# Reading a minibinder's interface with an ASCH domain

A tyrosine on a surface loop marks the site on our target, a bacterial ASCH domain-containing protein. Facing it is a 64-residue minibinder. Every structure and every effect on binding discussed here is computed by a predictive model, and none is measured.

Target: MTHTPPDPAGHKRHRPYRFGWYGDAGMGETLIQLILDGRKTASACPASEPEDIRAGETLVLIDKAGRERGRILVTRIETRRFDGFEAGLEGELGLPLERFREMFAAAEGRAPRPDEPMRVTHFELLP

Starting binder: MIVVRARWLAPNGRTVVGETFPADEAVRDGDNVRVRVGDESAVFPAESVQVRQLGNAPKVRRVR

Predicted complex (target, then binder):
């Protein structure tokens, strides 16, 4: 397989926003489908995760193999303690909080602490 | 632990996908490397993949 990077001097591309990893038992695809169905309008990760996404940015939603699945507009980014998720984030994350705990553990190798600083990225699916 | 680093061009012909991840197996099969992680298998062109038997995998798994 050959690698052809974009031309950064002459062409801007919206940054990819990847869901899933090899060995994730279909979790990434589930999350993508929730977004495409309008049932997921936010994502969350540990605040320590290196990520430079900003409100107003358009992201290209991709699966683990790099297939483009849609585009999202980031509307708001906040930091919230994990124990503050029970006050209404389940509807925006698209899954019950216990499923989010399982996904956290699969990705991080540990359970989230109650006081875990979490970055929440709110978005809208673009047409 | 096996650590696989792969880079390939996505089906759209423009997006470069790259990942370094832990794997259970990586076996060369002709011009390809077949990789297994748990019950999932993936195939990468051999020229786009580096495989190491021991090493530290960078974090690529993300909760979202």
């Amino acid at each position: 397989m050959t690698h052809t990077p974009p031309d950064p001097a002459g062409h801007k591309r919206h940054r990819p926003y990847r869901f899933g990893w090899y060995g994730d038992a279909g979790m990434g695809e589930t999350l993508i489908q929730l977004i495409l169905d309008g049932r997921k309008t936010a994502s969350a990760c540990p605040a320590s995760e290196p990520e430079d996404i900003r409100a107003g940015e358009t992201l290209v939603l991709i699966d683990k193999a790099g297939r483009e699945r849609g585009r999202i507009l980031v509307t708001r980014i906040e930091t919230r303690r994990f124990d503050g998720f029970e006050a209404g984030l389940e509807g925006e994350l698209g899954l019950p909080l216990e499923r989010f705990r399982e996904m956290f553990a699969a990705a991080e190798g540990r359970a989230p602490r109650p006081d875990e600083p979490m970055r929440v990225t709110h978005f809208e699916l673009l047409p | 632990m096996i650590v696989v680093r792969a880079r390939w061009l996505a089906p759209n012909g423009r997006t470069v996908v790259g990942e370094t991840f832990p794997a259970d197996e990586a076996v060369r099969d002709g011009d390809n490397v077949r990789v297994r992680v748990g019950d999932e298998s993936a195939v990468f062109p051999a020229e786009s993949v580096q495989v190491r038997q021991l090493g530290n995998a960078p974090k690529v798994r993300r909760v979202r």

That tyrosine is the target's Tyr22, and the binder's strands surround it with Phe21, Val37, Glu40, Ala42 and Phe44. The binder's C-terminal tail, from Lys59 to Arg64, lies across a neighbouring patch of aromatic and acidic target residues. A script chooses the mutations, and each variant is made from the running best and compared with it.

## The glutamates and strands around the target's Tyr22

Would you expect E40L to loosen this binder's hold on the target?

Result: Yes, the predicted hold loosens greatly. On strand 5, the binder's Glu40 rests against the target's Tyr22, hydrogen-bonds to the Gly23 backbone and forms a salt bridge with Lys64, despite the like charge of nearby Asp24. Leucine can make neither polar interaction, which may be why the variant cannot be placed reliably on the target.

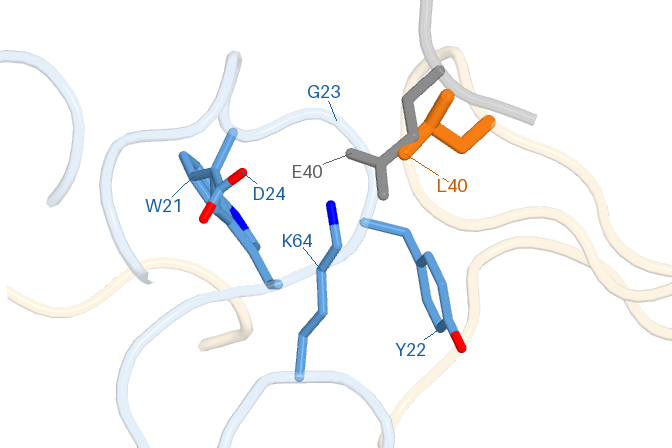
E40L beside the target's Tyr22, Gly23 and Lys64, with the old side chain gray, the new one orange and target residues blue. Only one of the repeated predictions is pictured each time, with dashes for its possible hydrogen bonds; the text follows the consensus of the predictions, so the two can differ.

Should the E19K variant bind worse than the running best?

Result: Yes, it is predicted to bind far worse. The binder's Glu19, on strand 2, pairs with the target's Arg18. Lysine probably turns that attraction into repulsion, and no dependable complex emerges.

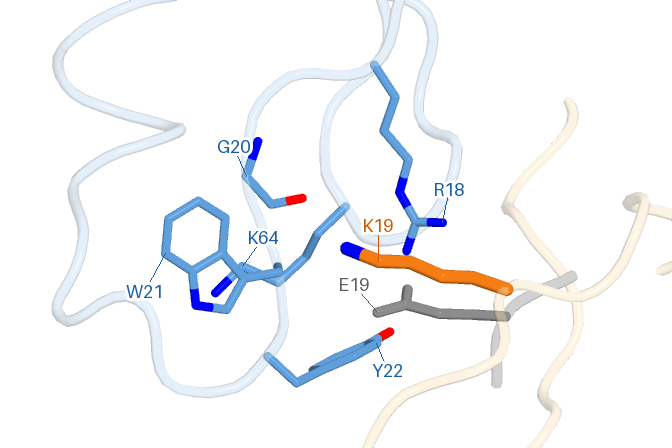
E19K laid onto the earlier pose, near the target's Arg18, Trp21 and Tyr22.

How does a variant with V17Y, E40T, P45W and K59W stack up against the running best?

Result: Far behind in predicted binding. Threonine and tryptophan remove the charges with which the binder's Glu40 meets the target's Lys64 and its Lys59 meets the target's Glu49 and Glu108. Large rings also replace the binder's Val17, which lies against the target's Gly66, and its Pro45, which has no regular partner. The placement becomes uncertain, and we cannot single out a cause.

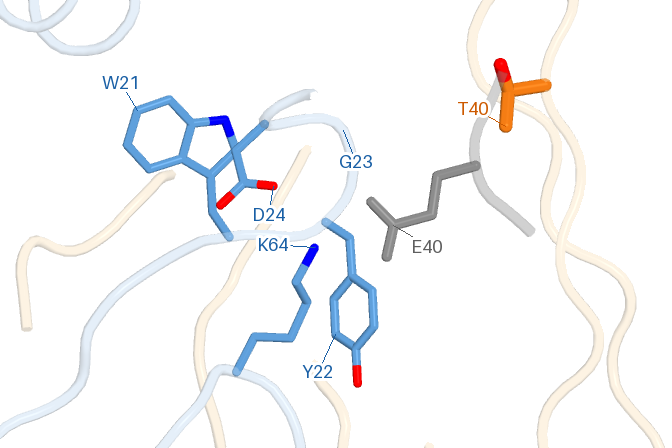
E40T laid onto the earlier pose, with the target's Tyr22, Gly23 and Lys64.

Does E40Y strengthen or weaken the complex?

Result: It weakens the modelled complex, though less severely than leucine does. Tyrosine can hydrogen-bond, but it is bulky and offers no negative charge to the target's Lys64. Without a trustworthy pose, the contacts cannot explain the milder loss.

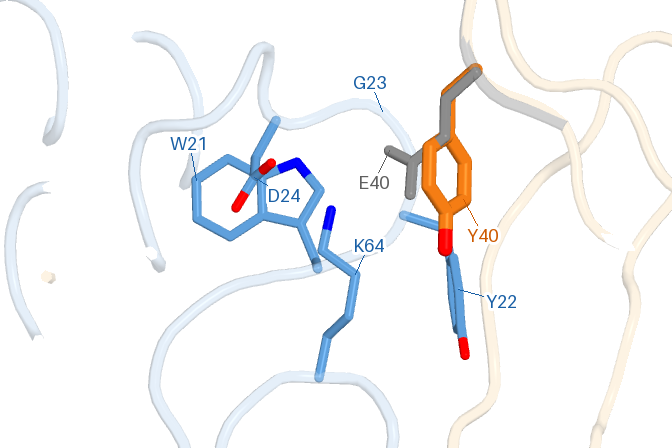
E40Y on the earlier pose, beside the target's Tyr22, Asp24 and Lys64.

If you tried A42M, F44L, S48D and K59E together, what would you anticipate?

Result: A steep decline in predicted binding. The binder's Ala42 and Phe44 both touch the target's Tyr22 from strand 5, while its loop residue Ser48 has no lasting contact. Methionine might crowd the tyrosine, and K59E might repel the target's Glu49 and Glu108. The variant has no well-defined position from which to judge either idea.

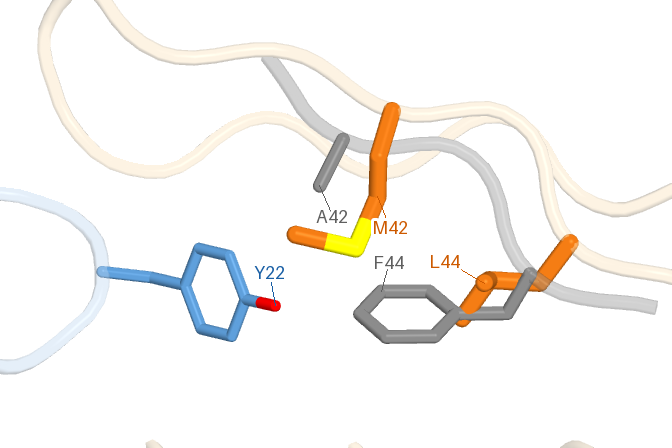
A42M and F44L laid onto the earlier pose around the target's Tyr22.

True or false: relative to the running best, still the starting design, F44L alone would favor binding.

Result: True, by a large predicted margin, and this variant becomes the running best. Leucine keeps the contact with the target's Tyr22, and its smaller size may let the strands settle differently. The binder's Ala10, Pro11 and Asn12 now reach the target's Pro16, Ile62 and Lys12, respectively, although hydrogen bonds to the target's Ala65 and Tyr17 disappear. The preceding variant's decline therefore probably involves its other mutations.

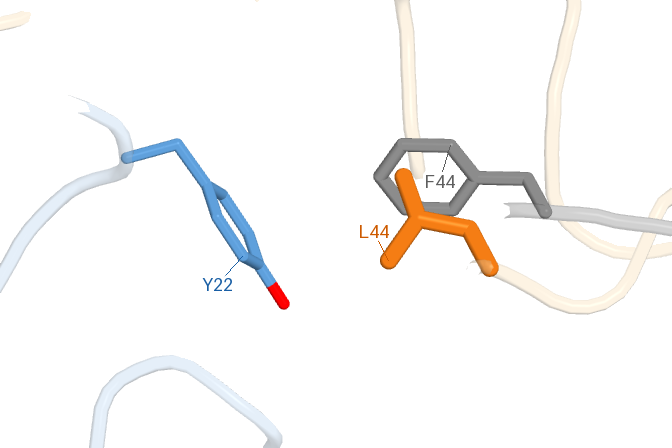
F44L next to the target's Tyr22.

## Strand 2, strand 5 and the tail

Would you expect G18L to loosen the binder's hold?

Result: Yes, the computed hold is much looser. The binder's Gly18, on strand 2, only grazes the target's Arg18. Leucine finds no stable partner, and the binder's adjacent Glu19 loses its contact with the target's Trp21. Perhaps the strand needs glycine's small size or backbone freedom here.

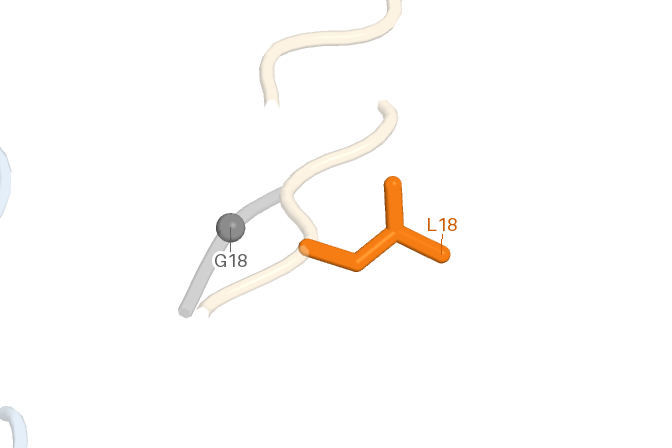
G18L, with no target residue close enough to be drawn.

Should a variant carrying A6V, G55A and R62H bind worse than the running best?

Result: No, it is predicted to bind better, and all three mutations carry forward. In the tail, Arg62 by now only brushes the target, whereas His62 sits against the target's Trp21. The binder's Arg61 trades the target's Trp21 and Ala107 for a salt bridge with Glu49, and its Arg64 regains the hydrogen bond to the target's Tyr17. On strand 1, Val6 just reaches the target's Tyr22, which the binder's Val37 leaves, and loop position 55 stays out of regular contact. The rearranged tail is a plausible cause, but no mutation is isolated.

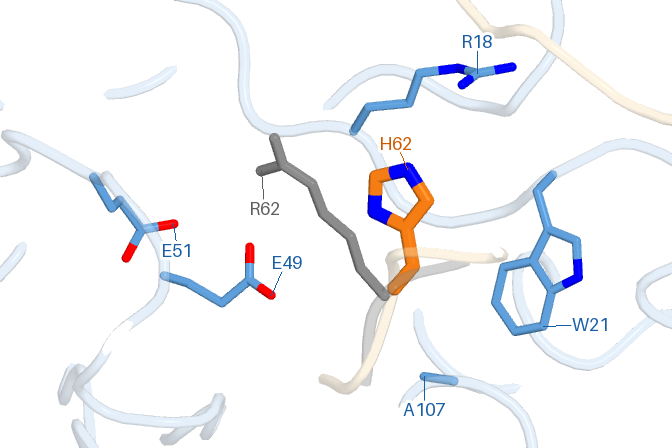
R62H among the target's Trp21, Glu49, Glu51 and Ala107.

How does the L44F variant stack up against the running best?

Result: Far behind it in the prediction. The restored phenylalanine still touches the target's Tyr22, and the binder's Arg14 even gains a hydrogen bond to the backbone of the target's Lys12. Leucine seems to suit this arrangement better, but the contacts do not show why.

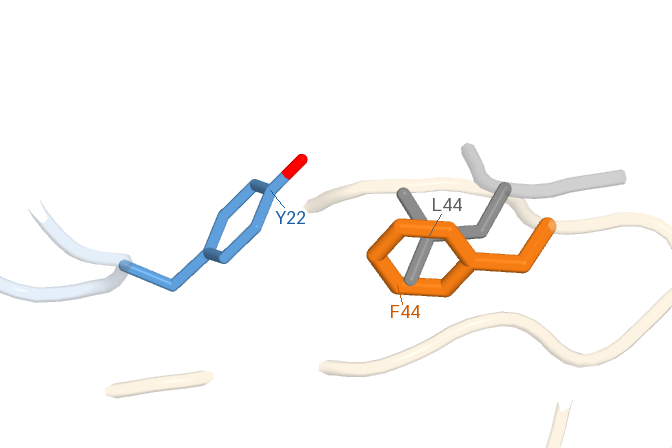
L44F beside the target's Tyr22.

Does E19P strengthen or weaken the complex?

Result: It greatly weakens the predicted complex. In the running best, Glu19 lies against the target's Arg18 and Trp21, pairs with the arginine's charge and hydrogen-bonds to the Tyr22 backbone. Proline merely skims the target's Tyr22 and Lys64. The binder shifts, and its Trp8, Ala10 and Pro11 lose the target's Arg18, Pro16 and Ile62. New contacts from the binder's Val37, Val60 and Arg61 apparently fail to compensate.

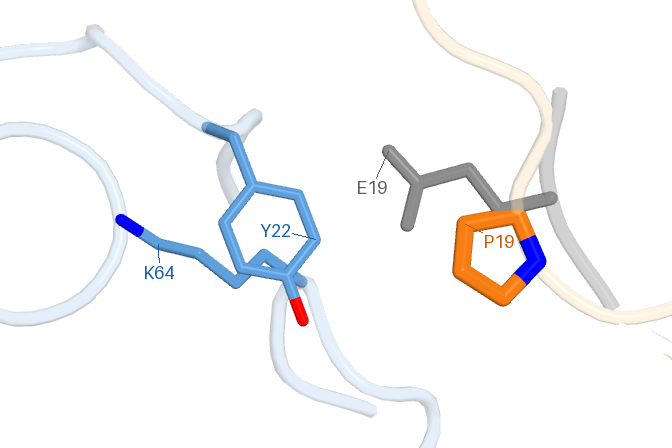
E19P with the target's Tyr22 and Lys64, the old binder laid onto the new pose.

If you tried V17P, E19P, S41T and L44F together, what outcome would you anticipate?

Result: An improvement in predicted binding, so all four join the running best. The binder shifts, and this time Pro19 nestles against the target's Tyr22 and Ala65. Binder position 17 gives up the target's Pro16 and Ile62, Phe44 keeps touching the tyrosine, and Thr41 on strand 5, like the serine before it, has no consistent partner. The binder's Trp8 moves onto the target's Pro5 and Pro6 and hydrogen-bonds to the Ala65 backbone.

Proline rings often stack well on aromatic ones, which may favor this arrangement. E19P and L44F are each harmful alone, so their effects evidently depend on the accompanying mutations, though we cannot tell which makes the difference.

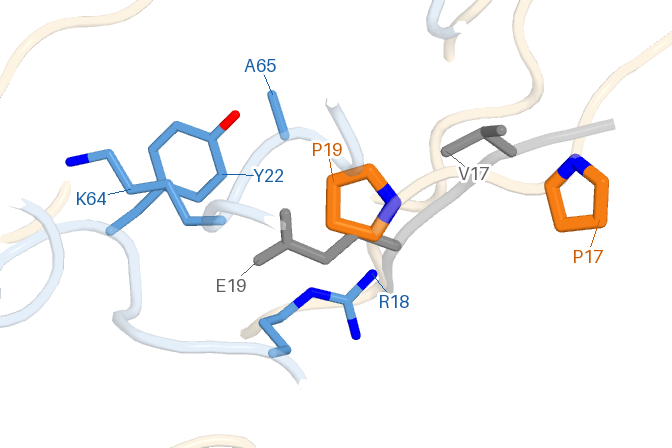
E19P and V17P with the target's Arg18, Tyr22, Lys64 and Ala65, the old binder laid onto the new pose.

## The tail's aromatic patch and binder position 40

True or false: E40M, V60T and R61Y together would favor binding.

Result: False; they are predicted to disfavor it strongly. In the tail, Val60 hardly meets the target's Trp21, but Arg61 lies along Trp21 and Ala107 and hydrogen-bonds to the target's Ala106 backbone. Tyrosine may not reproduce that reach, and methionine at binder position 40 cannot form the salt bridge to the target's Lys64. Either loss could contribute to the uncertain placement.

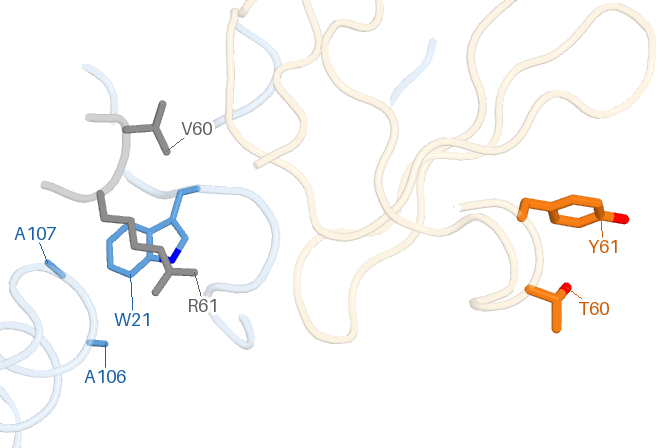
R61Y and V60T on the earlier pose, near the target's Trp21, Ala106 and Ala107.

Would you expect P19I, F21L, E40K and V63F to loosen the hold?

Result: Yes, the modelled hold loosens sharply. The first two mutations replace rings that touch the target's Tyr22, and E40K brings a positive charge toward the target's Lys64. The binder's Val63 fits among the target's Cys45, Pro46, Phe100 and Phe104, where phenylalanine may be too large. No reliable pose remains to separate these possibilities.

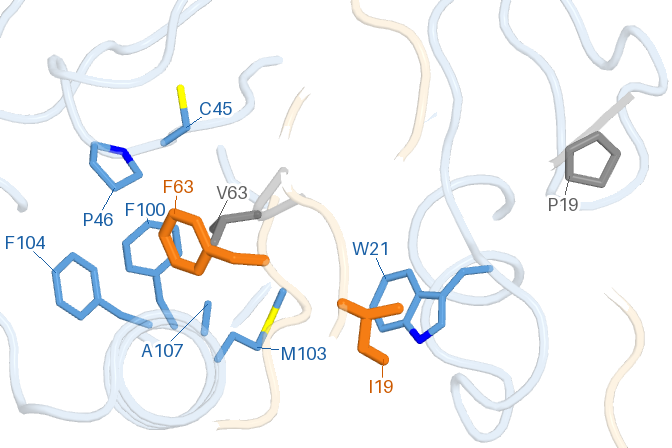
V63F and P19I, with the target's Trp21, Cys45, Pro46, Phe100 and Phe104.

Should the R64E variant bind worse than the running best?

Result: Yes, far worse by prediction. The binder's terminal Arg64 lies against the target's Tyr17 and Phe19, hydrogen-bonds to the Arg18 backbone and forms a salt bridge with Glu51, while its own backbone bonds to the target's Lys40 and Ala44. Glutamate is shorter and would probably repel Glu51. The variant finds no convincing place on the target.

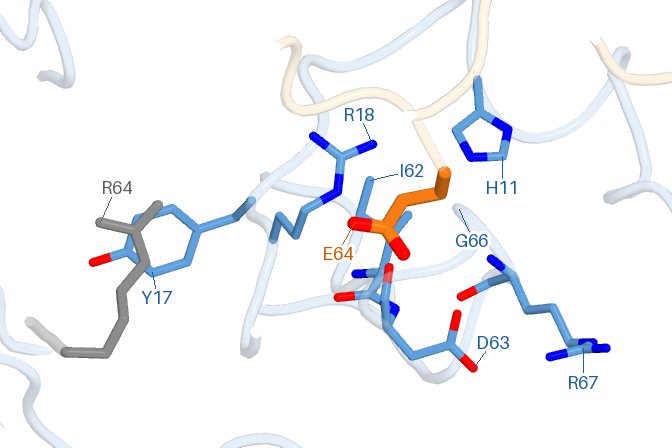
R64E laid onto the earlier pose, with the target's Tyr17, Arg18, Asp63 and Arg67.

How does a variant with A55G, A57P, H62R and V63A stack up?

Result: Far behind the running best in computed binding. Binder positions 55 and 57 have no steady partners before or after. His62 hydrogen-bonds to the target's Glu49, whereas arginine turns to the target's Trp21 and Ala107, which the binder's Arg61 leaves for a salt bridge with Glu51. As the pose shifts, the binder's Ala63 moves to the target's Tyr17 and Phe19, and its Arg64 meets the target's Phe100 and Met103. Alanine may be too small to hold the tail in valine's hydrophobic pocket, although it is not tested alone.

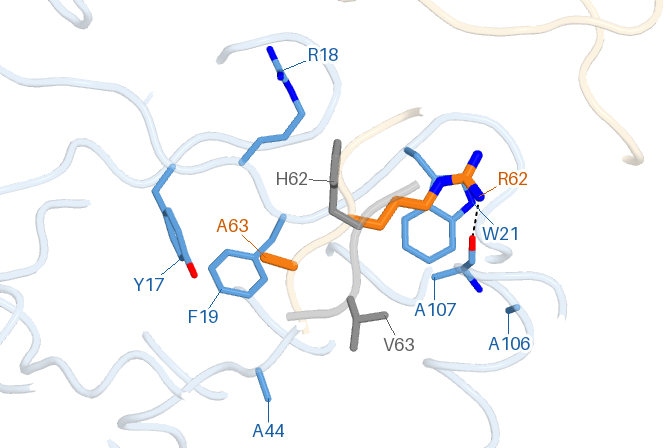
V63A and H62R with the target's Tyr17, Phe19, Trp21 and Ala107.

Does E40S strengthen or weaken the complex?

Result: It weakens the predicted complex severely. Serine is polar, but it has no charge for the target's Lys64 and is probably too short to reach the Gly23 backbone. The binder's position is left unresolved, suggesting that polarity alone cannot replace glutamate.

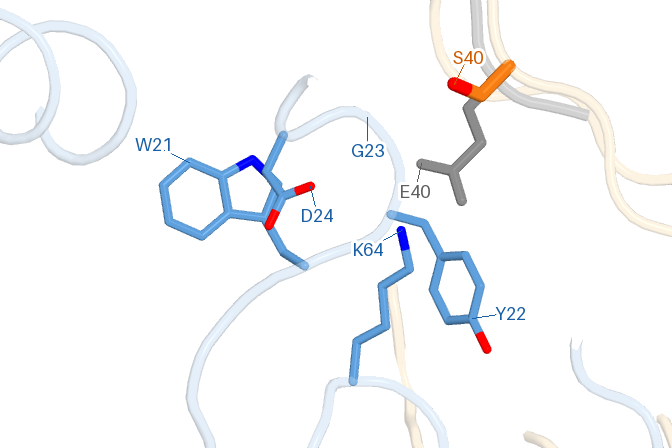
E40S on the earlier pose, near the target's Tyr22, Gly23 and Lys64.

If you tried L9K, E40M and R64E together, what would you anticipate?

Result: A large decline in expected binding. The binder's Leu9, on strand 1, has only a glancing contact with the target's Pro5. The other mutations remove salt bridges to the target's Lys64 and Glu51, and no credible pose survives. R64E is very damaging by itself, so we learn little about L9K.

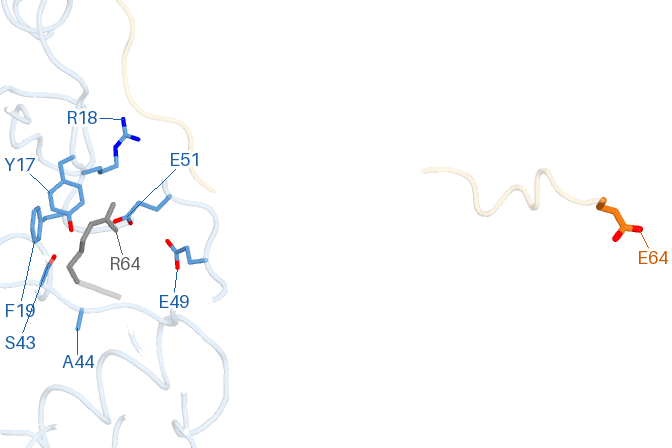
R64E laid onto the earlier pose, among the target's Tyr17, Phe19, Glu49 and Glu51.

## The whole interface

The overall best is the variant that introduces V17P, E19P, S41T and L44F. It differs from the start by A6V, V17P, E19P, S41T, G55A and R62H, with position 44 back to phenylalanine. Its interface is modelled with confidence, and its predicted binding is far better than the starting design's.

Final binder: MIVVRVRWLAPNGRTVPGPTFPADEAVRDGDNVRVRVGDETAVFPAESVQVRQLANAPKVRHVR

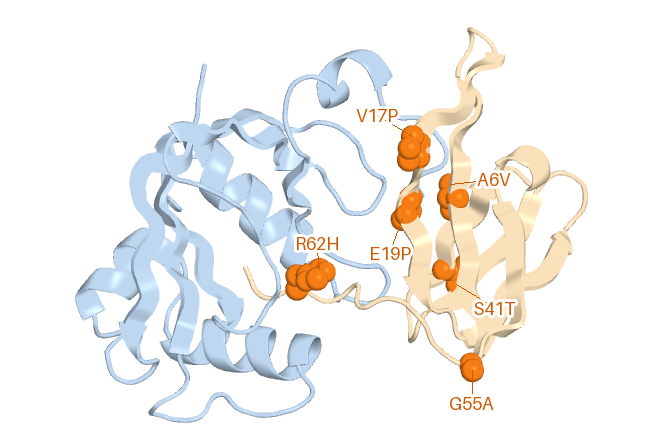
The final complex, with the target pale blue, the binder pale orange and side chains that differ from the start as orange spheres.

What does this target want from a binder? The predictions favor a largely nonpolar cradle for its Tyr22, formed here by the binder's Pro19, Phe21, Val37, Ala42 and Phe44, along with the binder's aromatic Trp8 against the target's N-terminal prolines. Binder positions 19 and 44 depend on context: glutamate and leucine suit the earlier arrangement, while proline and phenylalanine come out ahead only when introduced together with V17P and S41T.

At binder position 40, the predictions favor glutamate, which reaches both the target's Gly23 backbone and Lys64. Every variant that replaces it fares worse. In the tail, the clearest preference is for Arg64, whose length and charge suit the target's Tyr17, Phe19 and Glu51. Less directly, the combined mutations support positive side chains at binder positions 59 and 61, histidine at 62 and a medium-sized hydrophobic residue at 63.

The changes to avoid, by these predictions, are removing the binder's Glu40, reversing the charge at its positions 19 or 64, and putting a bulky residue such as leucine in place of its Gly18.